# Side-chain changes in a helical minibinder against a bacterial ArsR-type domain

The target is the HTH arsR-type domain-containing protein, from Bacteria. The binder is a minibinder.

Target sequence: MDKQKAARQKSRALVFKALAHPSRLSIVEALVEGEHCVNELTDLLGIDASTTSRHLAILRNAGLIADEKRGACVYYRLQCTCVLTFIECVESVISRRADVDAGVPFEPAPSCRS

Starting design: SPYSIFASFFSFFGKAKSKNPDPELRKAIADFAEIFVKLVETSDDDGVNDELVAELVQAWDKILEAARRNS

Computed backbone of the complex, before any changes:
């Protein structure tokens, strides 16, 4: 149905937009190793807390991270642990674009670890 | 669901690195990857480039078309 196709395209755009930013990629990388609160992520990024919170909201709205309040702090975690592997595969494909155009097989990508 | 997007991509990537890869599928994946990286590179101070996002979604559809044609 046209409505289901439009919803899928909108969802895909939301996920891609959320990942296509250097600061949000850094947040994803940090969260692969474990949960973090806003203050820890702010320190890692070297930006202000309000900008960090905006990035976290974007990632959460795309379904990529989840939050949990624990006492006075809100902690964030990845919902999709393979997201970094996806980004690495994309980057490896780009670095070998001339090989792809010539039909050379891709080099093996890192395995997905959940 | 983000999970289904990533799982689909890994399946397509596996087909693209097989011994006899479909050149249409390989090109579609490479085109998608190029647009994604351009989007990352242009998202800093100017915000999100909605035209590139639309191109990226279209490039994803071309991967799906190439994968369906070969299944």
């Amino acid at each position: 149905m046209d409505k289901q196709k439009a919803a899928r395209q909108k969802s895909r755009a939301l996920v891609f937009k959320a990942l296509a930013h250097p600061s949000r990629l850094s947040i994803v990388e940090a969260l692969v190793e474990g949960e973090h609160c806003v203050n820890e992520l702010t320190d890692l990024l070297g930006i202000d807390a309000s900008t960090t919170s905006r990035h976290l909201a974007i990632l959460r709205n795309a379904g990529l991270i989840a939050d949990e309040k624990r006492g006075a702090c809100v902690y964030y975690r990845l919902q999709c642990t393979c997201v970094l592997t996806f980004i690495e595969c994309v980057e490896s494909v780009i670095s070998r674009r001339a090989d792809v155009d010539a039909g050379v097989p891709f080099e093996p990508a890192p395995s997905c670890r959940s | 669901s983000p999970y289904s997007i990533f799982a689909s991509f890994f399946s397509f990537f596996g087909k693209a690195k097989s011994k006899n890869p479909d050149p249409e599928l390989r090109k579609a994946i490479a085109d998608f990857a190029e647009i994604f990286v351009k989007l990352v590179e242009t998202s800093d101070d100017d915000g999100v480039n909605d035209e590139l996002v639309a191109e990226l979604v279209q490039a994803w559809d071309k991967i799906l078309e190439a994968a369906r044609r070969n299944s």

Every structure described here was modelled, and whether a mutation strengthened, weakened or preserved binding was likewise judged by computation, not by experiment.

## Helix 3 and the aromatic residues of helices 1 and 2

The first design carried two mutations on binder helix 3, V57Y+W60E, and was predicted to bind far more weakly than the starting design, which remained the current lead. In that lead, V57 lay against the target's Q9 and A13, and W60 against R12 and F16. The variant's model was too uncertain for its new contacts to be read. A plausible reason is that glutamate gave up the broad aromatic surface W60 had offered F16, but the pair was not separated.

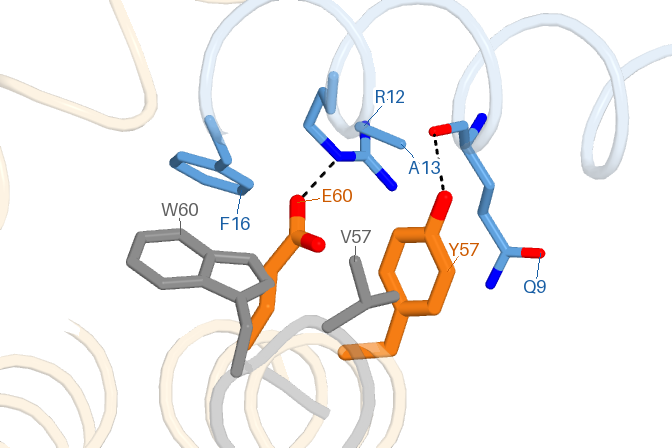
Close-up of V57Y and W60E, with the old side chains in gray, the new ones in orange and the target's Q9, R12, A13 and F16 in blue. These views use one predicted model apiece and draw its polar contacts as dashes; the description keeps to bonds found in a majority of the models.

The next design combined F10L on helix 1, F32L on helix 2 and D50N at the start of helix 3. The computed verdict on binding was unfavorable, and the lead stood. F10 had touched the target's C82, T85, F86 and C112; L10 met C82, V83 and F86. L32 kept F86 but lost F16, while residue 50 stayed only marginally near K17. The binder also shifted, and P2 lost its contacts with V15, G63 and L64. Smaller side chains in place of two phenylalanines may have filled the surface less well.

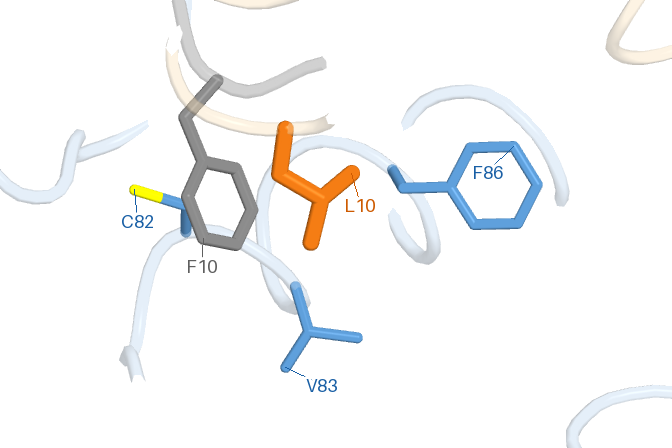
Close-up of F10L beside the target's C82, V83 and F86, with the old binder laid onto the new pose.

Three helix 2 mutations followed, F32Y+A33N+V37K. With them, the target was expected to be held much more weakly, so they were not adopted. The lead's F32 sat against the target's F16 and F86, A33 against V90, V93 and I94, and V37 against I94. No reliable placement emerged for the replacements. All three added polarity, and V37K a charge, where the neighbors are largely nonpolar, which probably suited the site poorly.

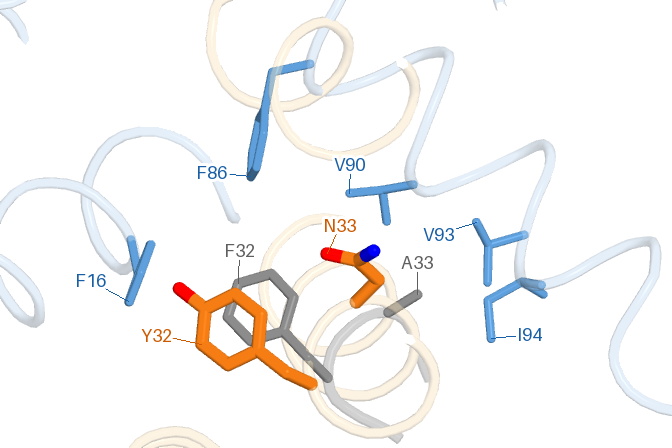
Close-up of F32Y and A33N near the target's F16, F86, V90, V93 and I94, with the variant laid onto the earlier design's pose.

## The inner turn of helix 2 and the start of helix 1

A30G, on helix 2, made for an essentially unchanged binder in the prediction, and the lead was kept. A30 had only grazed the target's V93, R97 and V100. In the variant, the backbone of G30 hydrogen-bonded to R97, and E34 gained contact with R97 beyond its salt bridge, while F6 lost C80. The small side chain removed had contributed little contact, which may be why little changed.

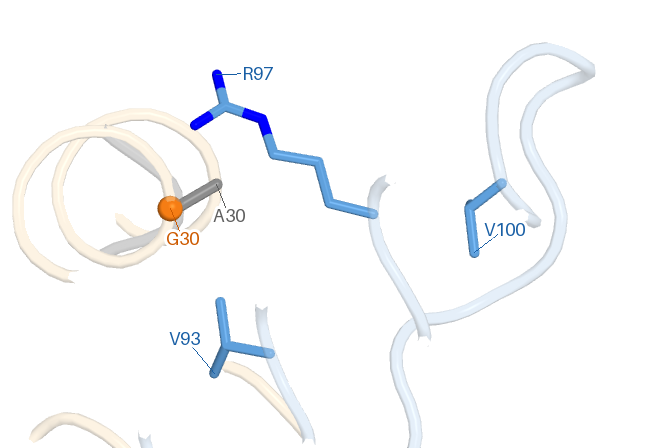
Close-up of A30G with the target's V93, R97 and V100.

For I29L, one position earlier on helix 2, the expected effect on affinity was close to none, and the lead again stayed as it was. I29 had been at the fringe of the target's V93 and F106; L29 remained near V93 only, and F6 lost C80. Isoleucine and leucine are similar in size and greasiness, consistent with so small a difference.

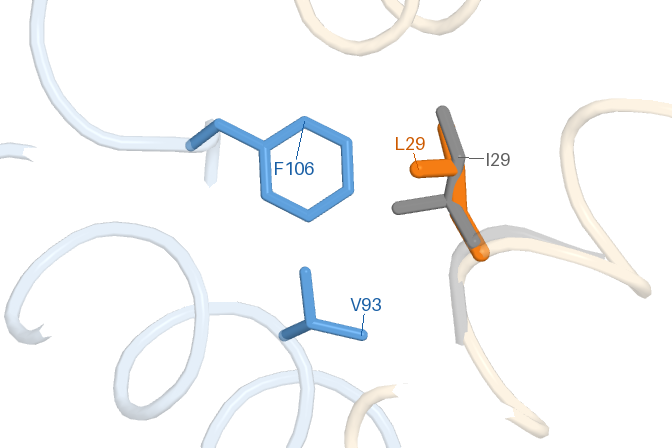
Close-up of I29L with the target's V93 and F106.

The design P2V+F6M changed two positions near the start of helix 1, and was predicted to bind more weakly than the current lead, which was retained. P2 had rested on the target's V15, G63 and L64, but V2 kept only G63. F6 had reached V15, L19, L64, C80, V83 and F86, whereas M6 kept only L64. I5 also lost V15 and F16. Losing the broad ring of F6 is a likely contributor, though P2V may share the blame.

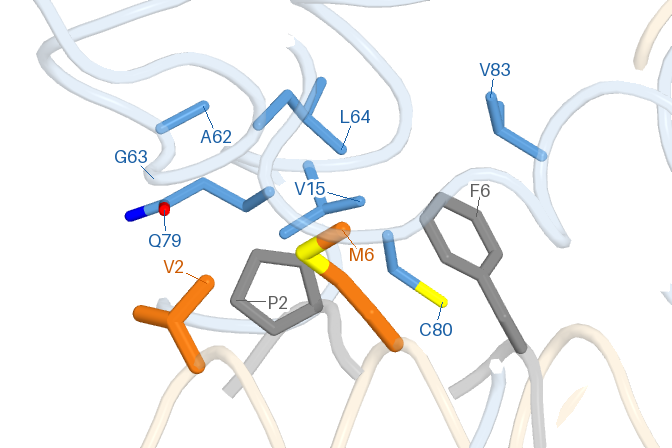
Close-up of P2V and F6M with the target's V15, A62, G63, L64, Q79, C80 and V83.

## The middle of helix 1, the helix 2–3 loop and the flanking helices

F10I on helix 1 was then paired with S43A in the loop between helices 2 and 3. The computed verdict on binding was favorable, and both mutations were carried into a new lead. I10 kept the target's C82 and T85 but gave up F86 and C112. A43 stayed against H21 without the hydrogen bond that the S43 side chain had formed to the backbone of A20. The contacts do not explain the gain, since both residues lost some, and neither mutation can be credited alone.

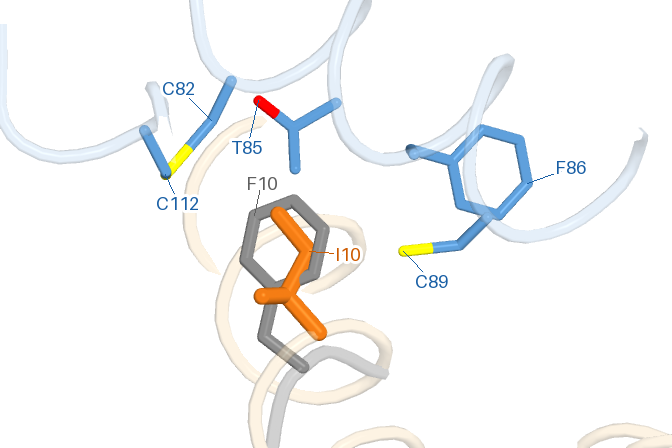
Close-up of F10I with the target's C82, T85, F86, C89 and C112.

W60M returned to helix 3 as a single mutation. Adopting it was expected to leave the target more weakly held, so W60 stayed. W60 had lain against the target's R12 and F16; M60 was left at the edge of F16. P2 also lost V15, G63 and L64, although Y3 gained Q79 and F36 gained V90. The flexible methionine presumably covered F16 less fully than the flat indole.

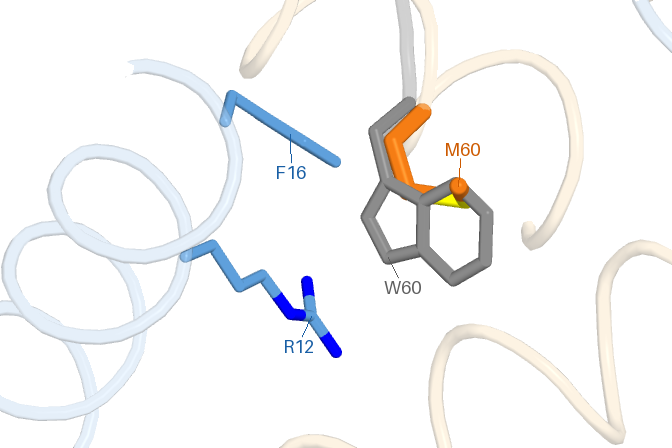
Close-up of W60M with the target's R12 and F16.

L39T, on helix 2, made for a better binder in the prediction and joined the lead. Both L39 and T39 contacted the target's A20. Around them, the backbone of D44 gained a hydrogen bond to H21, V48 reached H21 and F36 reached V90, while F13 lost F106 and A33 lost I94. One reading is that this spot needs only modest nonpolar contact, so the smaller, more polar threonine fits it well.

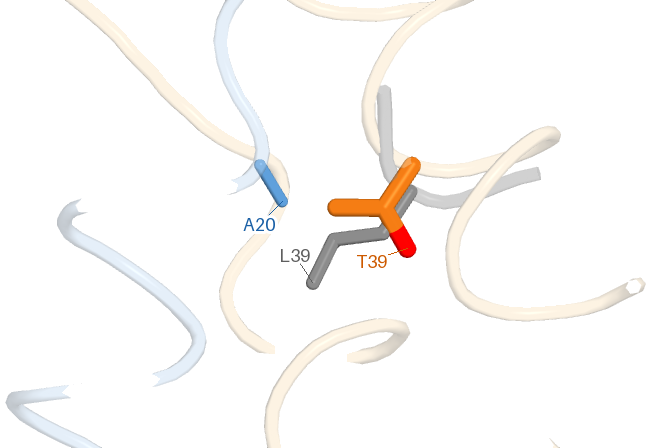
Close-up of L39T with the target's A20.

## The R97 side of helix 2 and the center of helix 1

A30V took the opposite direction from the earlier glycine, and its expected effect on affinity was again negligible; the lead kept A30. Alanine had sat at the margin of the target's V93 and R97. V30 settled properly against V93, and F13 regained F106. The larger nonpolar side chain was evidently tolerated, but the added contact brought no predicted gain by itself.

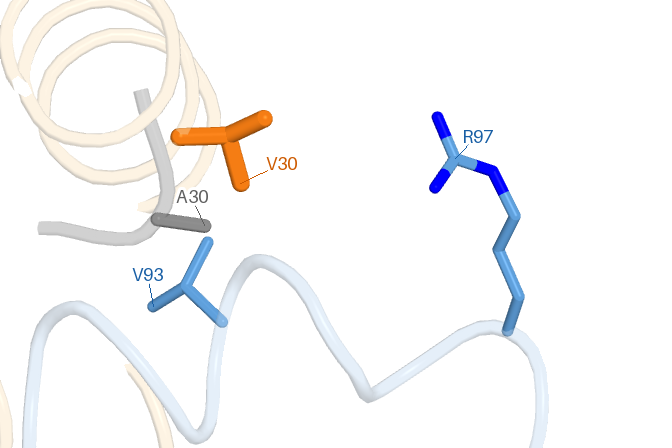
Close-up of A30V with the target's V93 and R97.

F9N+I10L on helix 1 was joined by D50A on helix 3, and this design was predicted to bind far more weakly than the current lead, which was unchanged. F9 had been set against the target's F86, C89 and V90; N9 was merely close to R12. L10 exchanged T85 for C82 and F86, and A50 lost the salt bridge D50 had made with K17. The binder shifted, and P2 lost its contacts. Polar asparagine is a poor substitute for phenylalanine among nonpolar neighbors, though the lost salt bridge may also have counted.

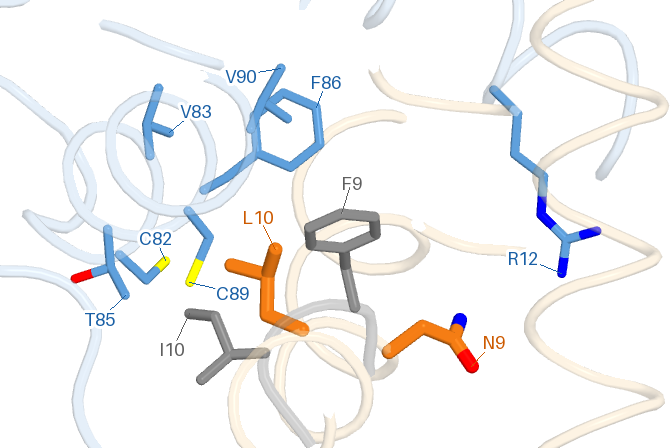
Close-up of F9N and I10L with the target's R12, C82, V83, T85, F86, C89 and V90.

On helix 2, E34Y+F36M drew a neutral verdict from the computation, so neither was adopted. E34 had held the target's R97 through a salt bridge; Y34 only skirted I94 and R97. M36 kept A20, F86 and V90, exchanging L19 for F16. The nonpolar methionine seemingly preserved much of the phenylalanine's role, but the pair does not show what losing the salt bridge cost.

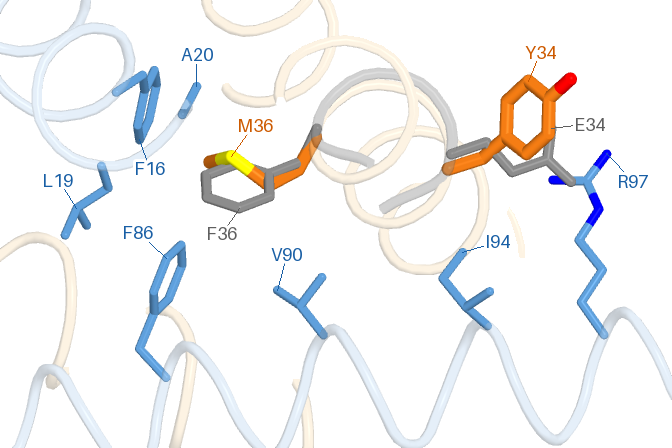
Close-up of E34Y and F36M with the target's F16, L19, A20, F86, V90, I94 and R97.

## The C89–V93 surface and the A20 patch

The combination I5L+F13E on helix 1 with T39I on helix 2 was expected to hold the target more weakly, and the lead stood. L5 kept all of I5's contacts, with R12, V15 and F16, and I39 kept A20. F13 had touched C89 and V93; E13 kept V93, gained C112 and formed a salt bridge with R96. That new bridge may not have repaid the loss of an aromatic side chain, though the other two mutations remain possible causes.

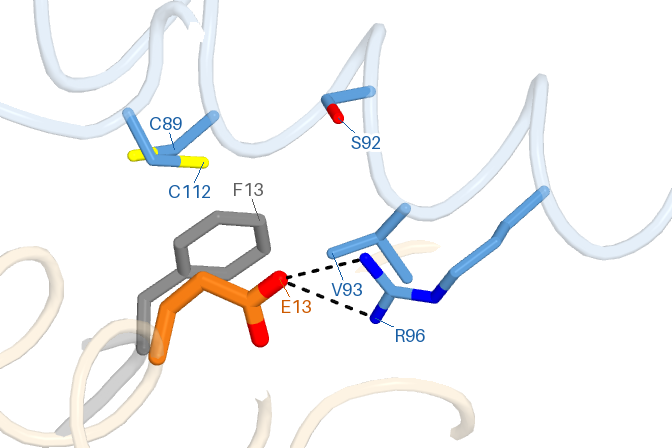
Close-up of F13E with the target's C89, S92, V93, R96 and C112.

V40I on helix 2, tried with D45T in the following loop, made for a practically unchanged binder in the prediction, and the lead was kept. I40 retained V40's contacts with the target's A20, P22 and L25. D45 had no lasting contact, and T45 came only loosely near H21, T51 and H55. Valine and isoleucine are alike in character, which fits the flat result.

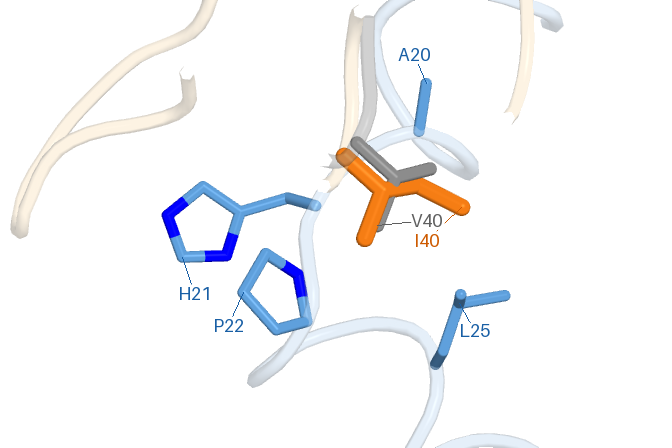
Close-up of V40I with the target's A20, H21, P22 and L25.

F9H on helix 1 was combined with L64M on the binder's helix 3, and the expected effect on affinity was detrimental; neither was adopted. The lead's F9 had met the target's F86, C89 and V90, whereas H9 was only near R12. The binder's residue 64 stayed at the edge of R12 throughout. The binder shifted, and P2 lost its contacts. Histidine's greater polarity probably suited this nonpolar surface less well, although L64M was not tested separately.

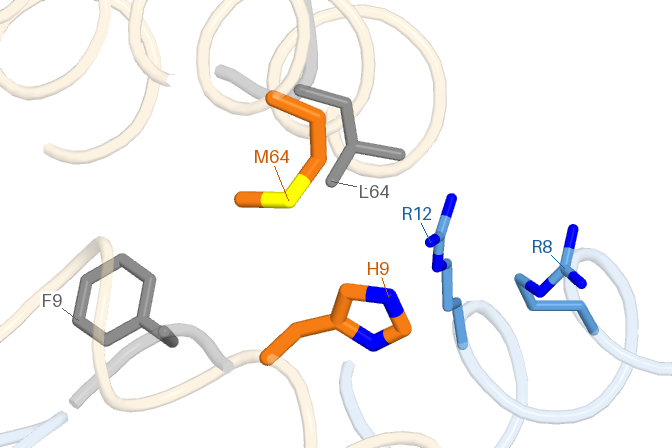
Close-up of F9H and the binder's L64M with the target's R8 and R12, with the old binder laid onto the new pose.

F13M on helix 1, V40Q on helix 2 and D46N in the loop came together in one design, which was predicted to bind about as well as the current lead and did not replace it. M13 kept the target's C89 and V93. Q40 kept A20 and L25 but lost P22, and N46 only approached R54. Methionine is nonpolar like phenylalanine, which may be why position 13 accepted it here.

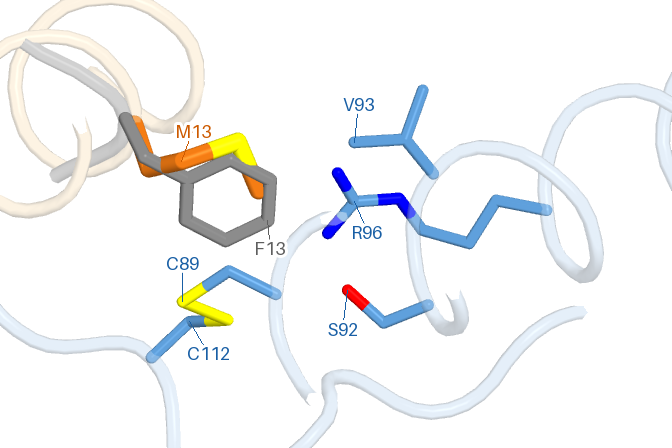
Close-up of F13M with the target's C89, S92, V93, R96 and C112.

## The two ends of helix 1 and their neighbors

F6R, near the start of helix 1, was paired with A43T in the loop. The computed verdict was unfavorable, and the lead was kept. F6 had touched the target's V15, L19, L64, C82, V83 and F86; R6 held no lasting contact. T43 stayed against H21, and its side chain hydrogen-bonded to the backbone of A20. The binder shifted, costing P2 its contacts with V15 and L64. A charged arginine was probably ill-suited to F6's nonpolar surroundings.

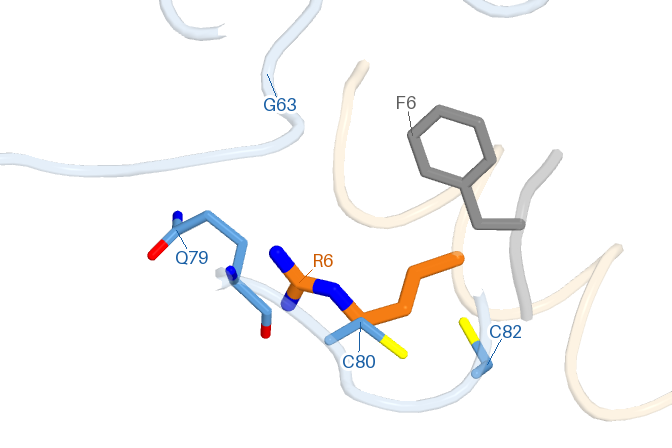
Close-up of F6R with the target's G63, Q79, C80 and C82, with the old binder laid onto the new pose.

K17R at the end of helix 1, A30V on helix 2 and W60Y on helix 3 were then combined. With all three, the target was expected to be held more tightly, and they entered the lead. The binder's K17 had sat close to the like-charged R96 of the target; R17 lay against F106. V30 met V93, and Y60 kept W60's contacts with R12 and F16, although D61 lost its hydrogen bond to Q9 and its salt bridge with R12. A30V alone had changed little, so the gain may come from K17R, W60Y or the combination.

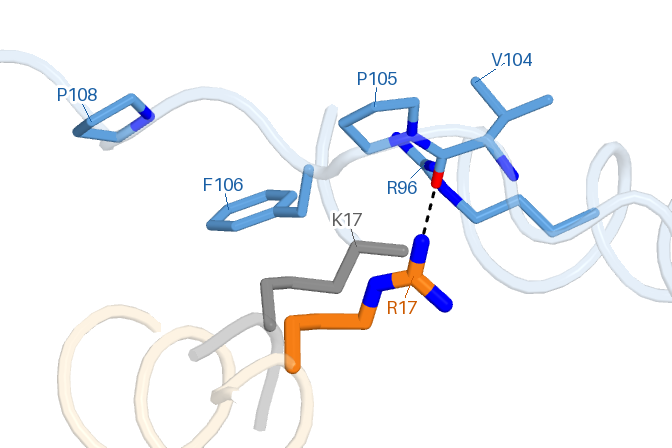
Close-up of K17R with the target's R96, V104, P105, F106 and P108.

This last lead was the best design overall, predicted to bind far better than the starting one. It carries F10I, K17R, A30V, L39T, S43A and W60Y.

Final design: SPYSIFASFISFFGKARSKNPDPELRKAIVDFAEIFVKTVETADDDGVNDELVAELVQAYDKILEAARRNS

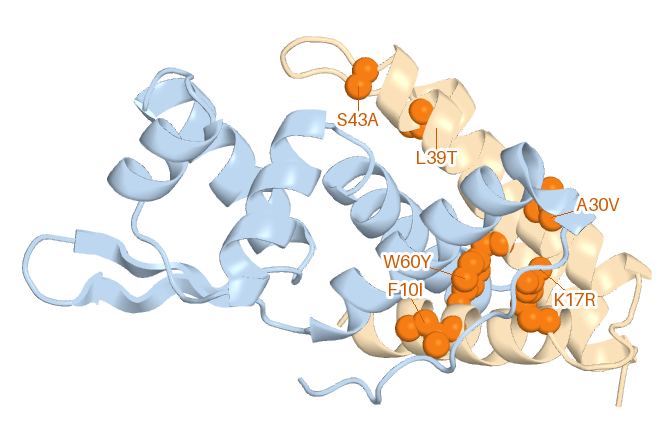
The whole final complex, with the target in pale blue, the binder in pale orange and the side chains that differ from the start as orange spheres.

## What this target wants from a binder

The predictions favor a broad nonpolar face on helices 1 and 2. On helix 1, F6 and F9 serve the surface around the target's V15, F86 and V90. Every replacement tried at either came in a weaker design, always alongside other mutations. F13 is more forgiving: methionine appeared in an unchanged design, glutamate in a weaker one. At position 10, isoleucine is favored, while leucine appeared only in weaker combinations.

On helix 2, F32, A33 and V37 are best left nonpolar, though the evidence comes from groups of mutations. Methionine seems acceptable at 36, as do isoleucine and perhaps glutamine at 40. Position 30 tolerates glycine, alanine or valine. Threonine is favored at 39 beside the target's A20, the clearest single improvement.

Helix 3 should present an aromatic side chain at position 60 to the target's R12 and F16. Tryptophan and tyrosine both served, while methionine alone was predicted to weaken binding.

Charge belongs at the rim. In the final model E34 pairs with R97, D46 with R54 and D50 with K17, although how much each adds is unsettled. Arginine at binder position 17 can lie against F106. What to avoid, on these predictions, is placing charged or strongly polar side chains in the nonpolar center, or trimming its large aromatics without a nonpolar replacement that fits.